The target is an EthD domain-containing protein from an Acidobacteriota bacterium.

Target sequence: MRARQGDRLMSSNSKVTPAIRRRTLIGLAGLAASASALKMAWGAEPGPFVIKRASLLQRKPGISHEEFVKHWVEIHAPMARACPGIGRYALTIVKSASTRKDVAPYEIQVDGIAELWFKSQADFDAYSNSAATKRLRDDGATFIGREIDFITEEQVIIS

Starting minibinder sequence: MSEEKKKKLLDILNTIQEGVLGEDPTKEEQLEFYEKFIESHKDSKYEYIKGLVEVAIKEKEKLEKQ

Modelled complex:
Amino acid sequence: MRARQGDRLMSSNSKVTPAIRRRTLIGLAGLAASASALKMAWGAEPGPFVIKRASLLQRKPGISHEEFVKHWVEIHAPMARACPGIGRYALTIVKSASTRKDVAPYEIQVDGIAELWFKSQADFDAYSNSAATKRLRDDGATFIGREIDFITEEQVIIS
Amino acid sequence: MSEEKKKKLLDILNTIQEGVLGEDPTKEEQLEFYEKFIESHKDSKYEYIKGLVEVAIKEKEKLEKQ
Repeated sequence: MRARQGDRLMSSNSKVTPAIRRRTLIGLAGLAASASALKMAWGAEPGPFVIKRASLLQRKPGISHEEFVKHWVEIHAPMARACPGIGRYALTIVKSASTRKDVAPYEIQVDGIAELWFKSQADFDAYSNSAATKRLRDDGATFIGREIDFITEEQVIIS
Repeated sequence: MSEEKKKKLLDILNTIQEGVLGEDPTKEEQLEFYEKFIESHKDSKYEYIKGLVEVAIKEKEKLEKQ
């Protein structure tokens, strides 16, 4: 049985940008002729999560991809499970990369994509400010060589 | 290694254990965690991981004496 960190700690809600955009669009969909088109434009119902943080991670020089993944799975990820506020956490391990002939490629090495979901701004703040998360960031600095983080709006089309 | 560094590594190890085992693990679950952690990382060449293994060995020994 998997223990979920922070699900009882972060029951309160907060305002987030994705919810505001969705409500504005639904308000326009109140015009009868466009309701189904606006529903299709939104694609799928939003999940229970209001914030998704996605990070592109490159391993530190001197370690292998396999060593990066081992550290991430066996050390870093358990530390993340101990953090408050996280509603879902996924390790997206890069297995291969390819490019298209018809689109200019990025020249970037990515070993993993960290994906964290939060049910509210309060949950995200609890995560961000916790001692466990400080330890998590300190651990990350030992095996991550480059990182960029995105706060994203996720629109689920097929679930 | 310094006592400050040992404390920091112990905090990290305890955080890893909490993530793996959750709350209120049994003595047997804790011992298994240390055994698996040590076995998985004992040959690491990285000083940070070597430090975690060293702390895990000491924590396992302490728990065995209880």

All structures and binding changes described here are computed predictions, not laboratory measurements.

Is Gly19Ser, in the binder's first helix, predicted to favour binding or disfavour it?

Result: It strongly disfavours predicted binding relative to the starting design, which remains our reference, the best design so far. Gly19 hydrogen-bonds through its backbone to target Arg81, whereas the serine variant cannot be placed reliably on the target. This close approach may leave no room for a side chain.

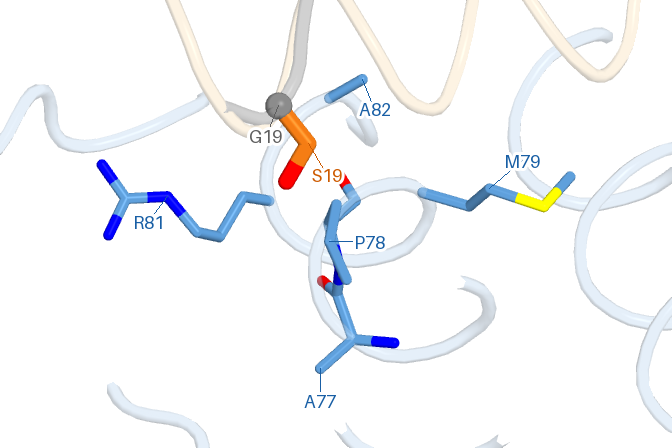
Gly19Ser overlaid on the reference pose, with the old residue in gray, the new one in orange, and target Ala77, Pro78, Met79, Arg81 and Ala82 in blue. Only one of the repeated predictions is pictured each time, with dashes for its possible hydrogen bonds; the discussion ignores those that don't recur across predictions.

Does Leu52Glu, in the binder's third helix, strengthen predicted binding?

Result: No, predicted binding gets much weaker. Leu52 grazes target Ile75, while glutamate finds no lasting partner. Binder Lys45 gains a salt bridge to target Glu67, but binder Tyr46 loses its hydrogen bonds. A charge beside a hydrophobic patch is plausibly costly.

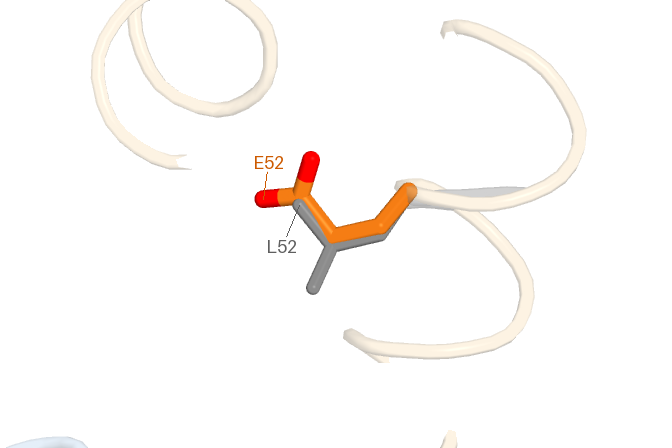
Leu52Glu with the reference overlaid on the new pose and no target residue near enough to draw.

If we introduce Tyr46Trp in a binder loop and Ile49Ala in the third helix, should we expect improvement?

Result: No, expect a steep decline. Tyr46 hydrogen-bonds to target Glu67 and the Gly62 backbone; tryptophan instead rests against target His71 and Phe143. Alanine loses the packing of Ile49 against target His71 and Ile75. Either substitution could be responsible.

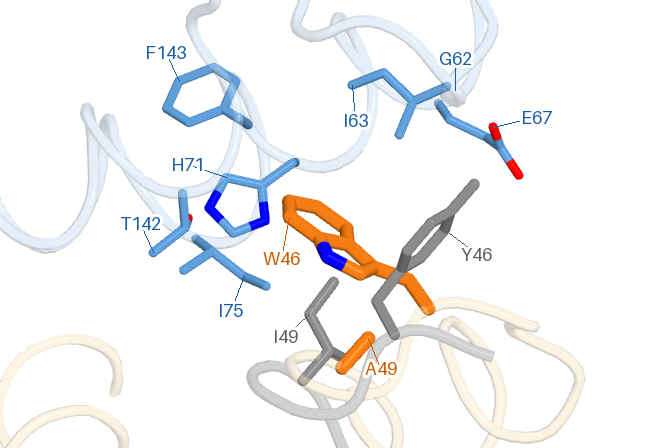
Tyr46Trp and Ile49Ala near target Gly62, Glu67, His71, Ile75 and Phe143.

What does Thr15Trp, in the binder's first helix, do to binding?

Result: It greatly impairs predicted binding. Thr15 lies against target Met79 and hydrogen-bonds to Arg135. Tryptophan also reaches target Ala82 and Ala132 but loses that bond, and binder Glu18 loses its contact with Ala82. Covering more surface apparently cannot replace a small polar residue's fit.

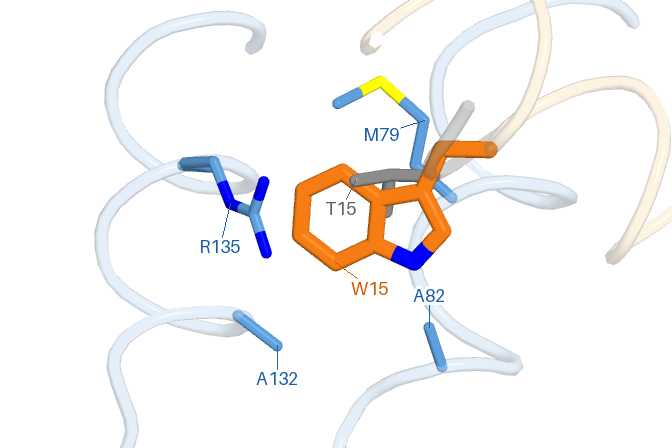
Thr15Trp near target Met79, Ala82, Ala132 and Arg135.

Are Tyr48Ile and Leu52Met, both in the binder's third helix, predicted to favour binding or disfavour it?

Result: They are predicted to disfavour it heavily. Tyr48 sits against target His71, Asp139 and Thr142 and hydrogen-bonds to Asp139. The variant has no dependable bound arrangement. Losing the ring and hydroxyl is a plausible cause, though methionine at 52 may contribute.

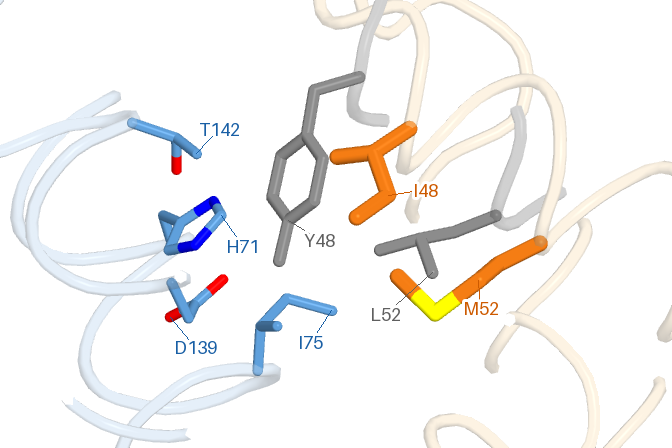
Tyr48Ile and Leu52Met near target His71, Ile75, Asp139 and Thr142.

Do Lys8Leu in the binder's first helix and His41Asn in its second strengthen predicted binding?

Result: No, predicted binding becomes far weaker. Lys8 only brushes target Asp138, while His41 hydrogen-bonds to target Glu74 and leans on Ile75. That makes the histidine the likelier loss, but the variant's placement is too uncertain to tell.

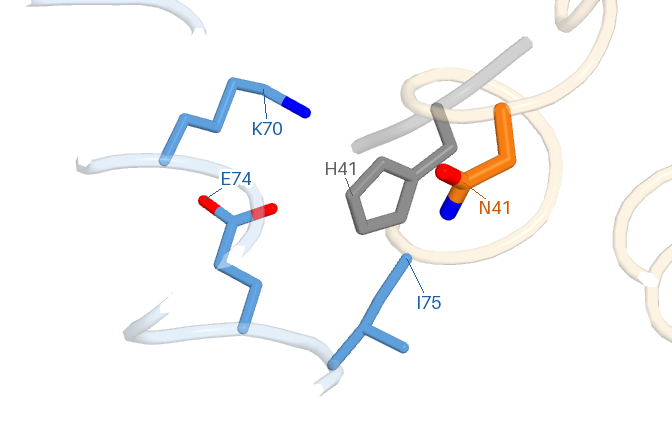
His41Asn near target Lys70, Glu74 and Ile75.

With Phe37Trp and Ser40Asp in its second helix, should we expect the binder to improve?

Result: No, expect a large decline. Ser40 hydrogen-bonds to target Lys70 and Glu74; aspartate holds neither, perhaps because Glu74 repels it. Position 37 trades a faint contact with target Ile75 for one with Glu74. The whole binder shifts, and its Ile16, Gly19 and Val20 all lose contacts.

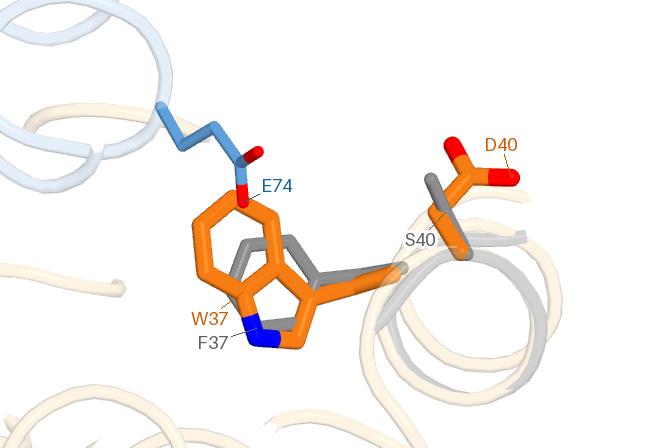
Ser40Asp and Phe37Trp near target Glu74, with the reference overlaid on the new pose.

What do Ile12Met and Thr15Asp, in the binder's first helix, do to binding?

Result: They enhance predicted binding, and both enter the new reference. Methionine keeps the contact of Ile12 with target Met79 and extends to Arg135. Aspartate replaces threonine's hydrogen bond to Arg135 with a salt bridge, and binder Lys8 pairs with target Asp138. Reach and charge pairing may both help; this round cannot separate them.

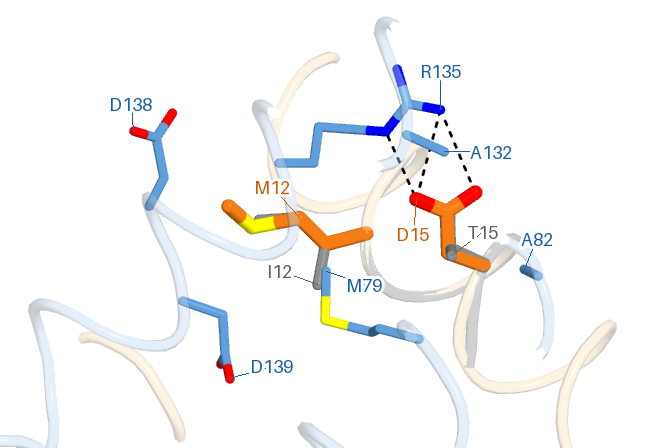
Thr15Asp and Ile12Met near target Met79, Ala82, Arg135 and Asp138, with the earlier binder overlaid on the new pose.

Are Glu29Leu in the binder's second helix and Leu52Tyr in its third predicted to favour binding or disfavour it?

Result: They sharply disfavour predicted binding. Leucine cannot keep the salt bridge from Glu29 to target Arg23. Tyr52 still meets target Ile75 and gains a hydrogen bond to Asp139, but the binder shifts and its Tyr48 loses that same partner's hydrogen bond. The tyrosines may be competing.

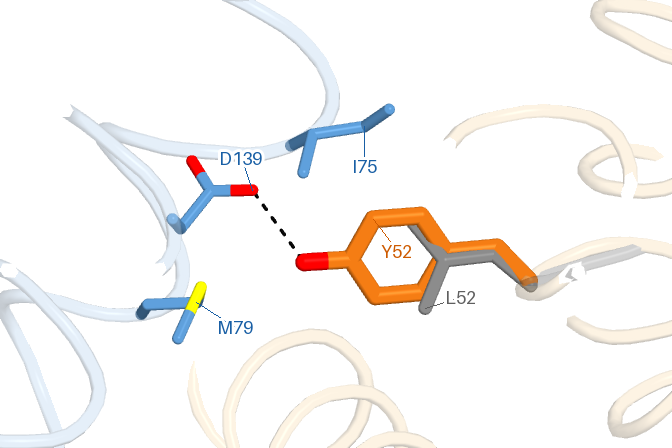
Leu52Tyr near target Ile75, Met79 and Asp139, with the reference overlaid on the new pose.

Do Asp15Thr in the binder's first helix and Glu23Lys in the following loop strengthen predicted binding?

Result: Yes, predicted binding strengthens, so the reference now carries Met12, Lys23 and the original Thr15. Threonine returns to hydrogen-bonding with target Arg135 in place of the salt bridge. Lys23 gives up the salt bridge from Glu23 to target Arg22 and finds no stable partner. These contacts do not explain the gain, but Asp15 is evidently dispensable.

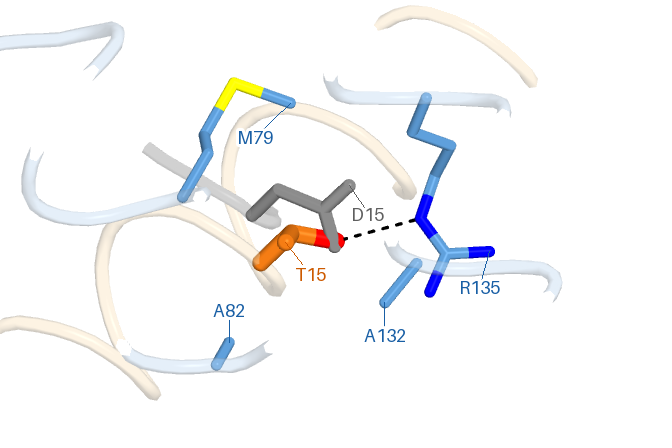
Asp15Thr near target Met79, Ala82, Ala132 and Arg135.

If we introduce Met12Arg in the binder's first helix and Leu52Tyr in its third, should we expect improvement?

Result: No, expect a severe decline. Met12 lies against target Arg135 and Asp138, whereas arginine contacts Met79, and binder Thr15 loses its hydrogen bond. Repulsion from target Arg135 is plausible. However, Tyr52 presses more closely on target Ile75 than leucine does and may share the blame.

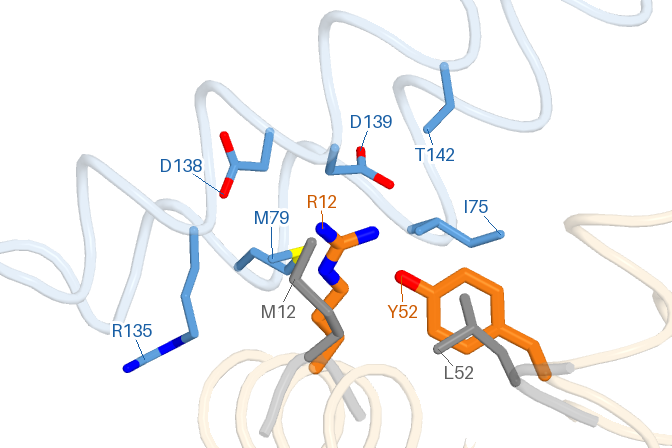
Met12Arg and Leu52Tyr near target Ile75, Met79, Arg135 and Asp138.

What do Asp11Glu in the binder's first helix and Ile49Lys in its third do to binding?

Result: They impair predicted binding. Either acid at 11 only skims target Arg135, and lysine keeps the contacts of Ile49 with target His71 and Ile75. The contacts reveal little, though partly burying lysine's charge could carry a cost.

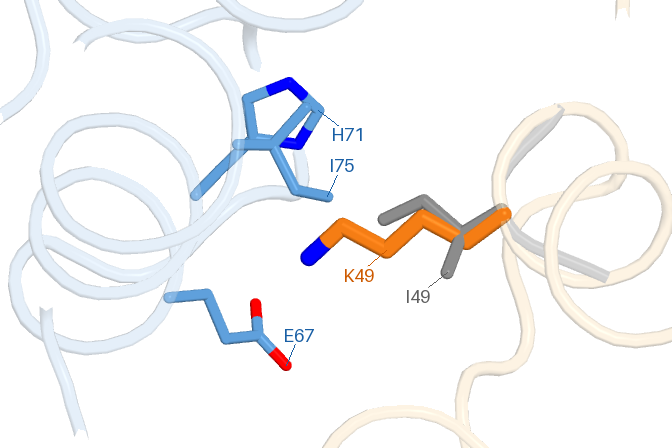
Ile49Lys near target Glu67, His71 and Ile75, with the reference overlaid on the new pose.

Is Tyr46Arg, in the loop before the binder's third helix, predicted to favour binding or disfavour it?

Result: It favours predicted binding and joins the reference. Tyrosine engages target Gly62, Ile63 and Glu67; arginine instead hydrogen-bonds to target His71 and the Thr142 backbone. A long, flexible hydrogen-bond donor seems to suit this spot, even though the packing of binder Ile49 loosens.

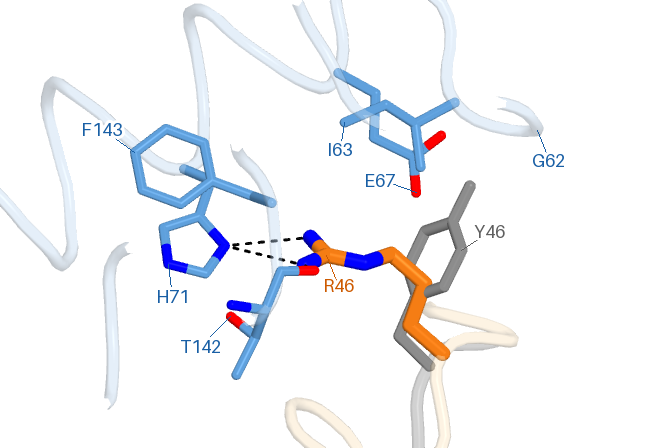
Tyr46Arg near target Gly62, Ile63, Glu67, His71 and Thr142.

Do Met12Leu in the binder's first helix and Phe33Met in its second strengthen predicted binding?

Result: No, predicted binding weakens. Leucine keeps target Arg135 but exchanges Asp138 for Met79. Neither residue at 33 has a consistent target contact, so any effect there is probably indirect, through the binder's own packing.

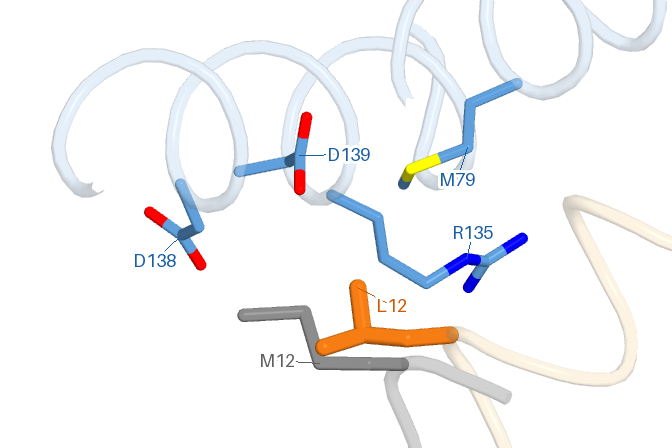
Met12Leu near target Met79, Arg135, Asp138 and Asp139.

Should we expect Thr15Trp and Leu21Tyr, both in the first helix, to improve the binder?

Result: No, expect a large decline. Position 21 stays clear of the target before and after. Tryptophan again removes the hydrogen bond to target Arg135, and binder Met12 moves from target Arg135 and Asp138 to Asp139. This agrees with the round that tests Thr15Trp alone.

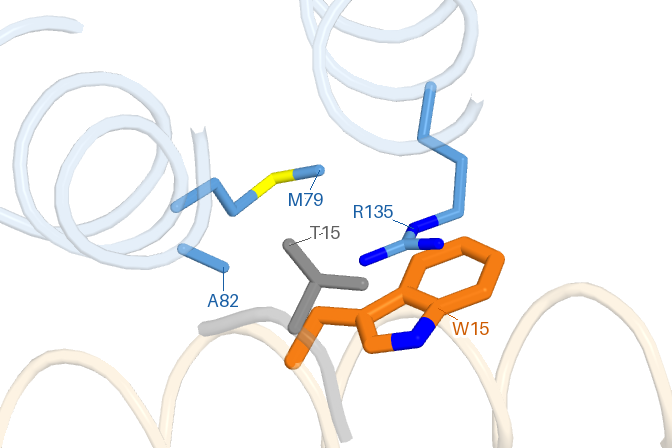
Thr15Trp near target Met79, Ala82 and Arg135.

What do Asp11Glu in the binder's first helix and Ser40Arg in its second do to binding?

Result: They leave predicted binding about unchanged and are not kept. Position 11 remains at the fringe of target Arg135. Arg40 preserves serine's backbone hydrogen bond to target Lys70 and forms a salt bridge with Glu74, but brings positive charge close to Lys70. Attraction and repulsion may cancel.

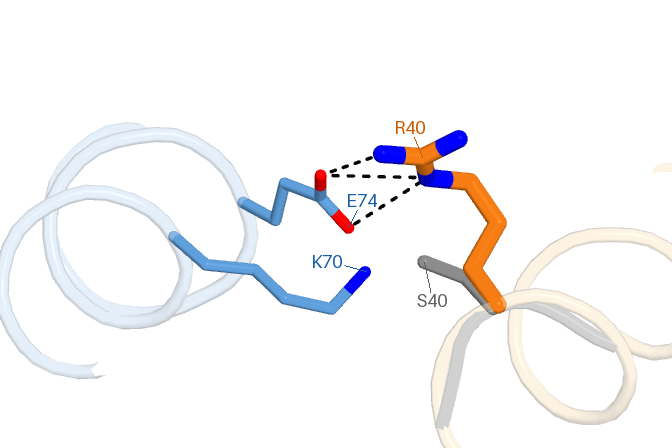
Ser40Arg near target Lys70 and Glu74.

Are Ile16Val in the binder's first helix and Glu32Asp in its second predicted to favour binding or disfavour it?

Result: Neither, it seems from the prediction, so the reference stands. Valine covers target Ile75, Pro78 and Met79 just as isoleucine does, suggesting that a slightly smaller hydrophobic group suffices. Neither acid at 32 engages the target.

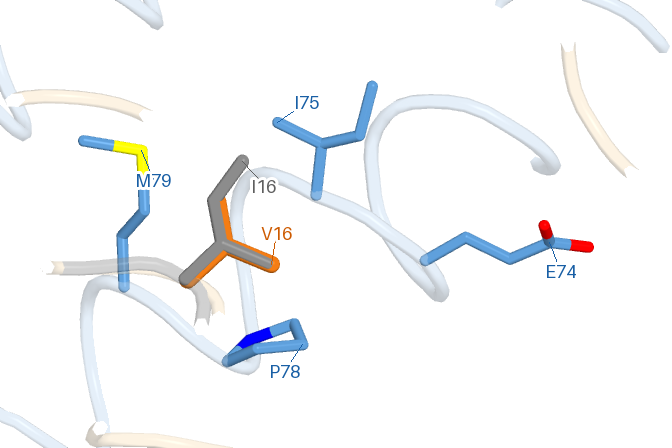
Ile16Val near target Glu74, Ile75, Pro78 and Met79.

Do Lys8His in the binder's first helix and Glu32Asp in its second strengthen predicted binding?

Result: No, predicted binding stays about the same, and neither is kept. Lys8 has no persistent partner in this reference, while histidine rests on target Asp138. Position 32 still makes no contact. The added touch appears to be worth little.

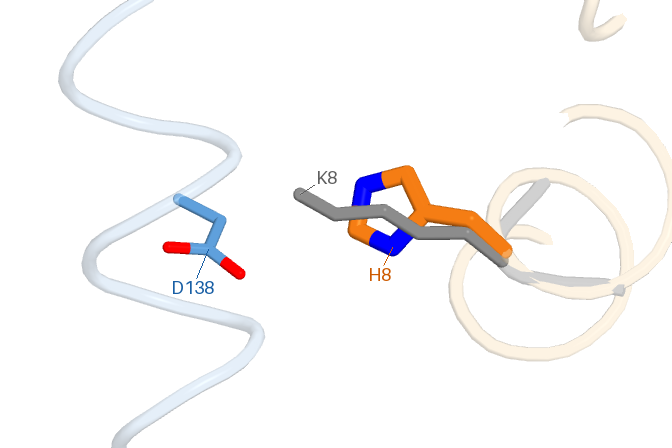
Lys8His near target Asp138.

If we introduce Ile49Trp in the third helix, should we expect the binder to improve?

Result: No, expect a steep decline. Ile49 lightly meets target His71 and Ile75. Tryptophan presses against both, reaches target Lys70 and hydrogen-bonds to His71, yet binder Met12, Phe37 and Ser40 each lose an interaction. The large ring probably disturbs the fit of the wider interface.

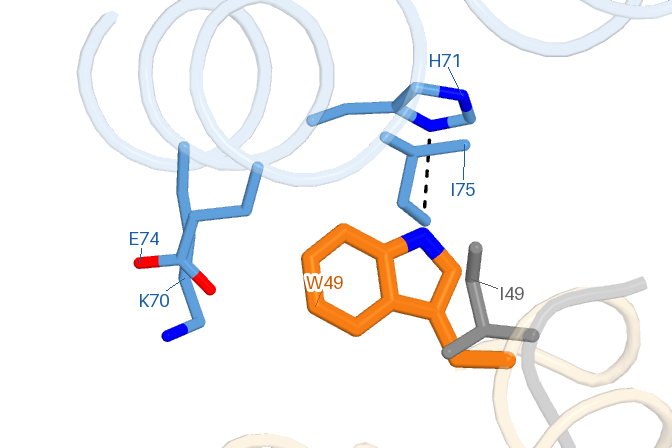
Ile49Trp near target Lys70, His71, Glu74 and Ile75.

The best design overall carries Ile12Met, Glu23Lys and Tyr46Arg. It is predicted to bind far better than the starting design, with a confidently modelled interface.

Final sequence: MSEEKKKKLLDMLNTIQEGVLGKDPTKEEQLEFYEKFIESHKDSKREYIKGLVEVAIKEKEKLEKQ

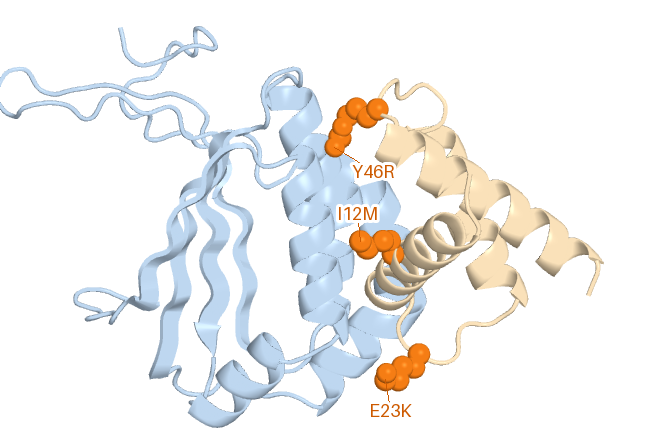
The final complex, with the target in pale blue, the binder in pale orange and the substituted side chains as orange spheres.

The predictions favour a binder that covers target Ile75, Pro78 and Met79 with hydrophobic side chains: isoleucine or valine at 16, Val20 and Phe37. Along the binder's first helix, they favour flexible Met12 beside target Arg135 and Asp138, a small polar residue at 15 that bonds to Arg135, and glycine at 19 against target Arg81.

Polar contacts surround that patch. Binder Ser40 and His41 engage target Lys70 and Glu74, and binder Tyr48 offers a ring and a hydroxyl to target Asp139. Binder Arg46, the only gain traced to a single substitution, hydrogen-bonds to target His71 and the Thr142 backbone.

The predictions argue most directly against serine at binder position 19, tryptophan at 15 or 49, and glutamate at 52. Paired substitutions also caution against arginine at 12, aspartate at 40, tyrosine at 52 and replacing His41 or Tyr48. In these models, a bulky side chain that adds contacts of its own tends to fare poorly when the rest of the interface gives up contacts in return.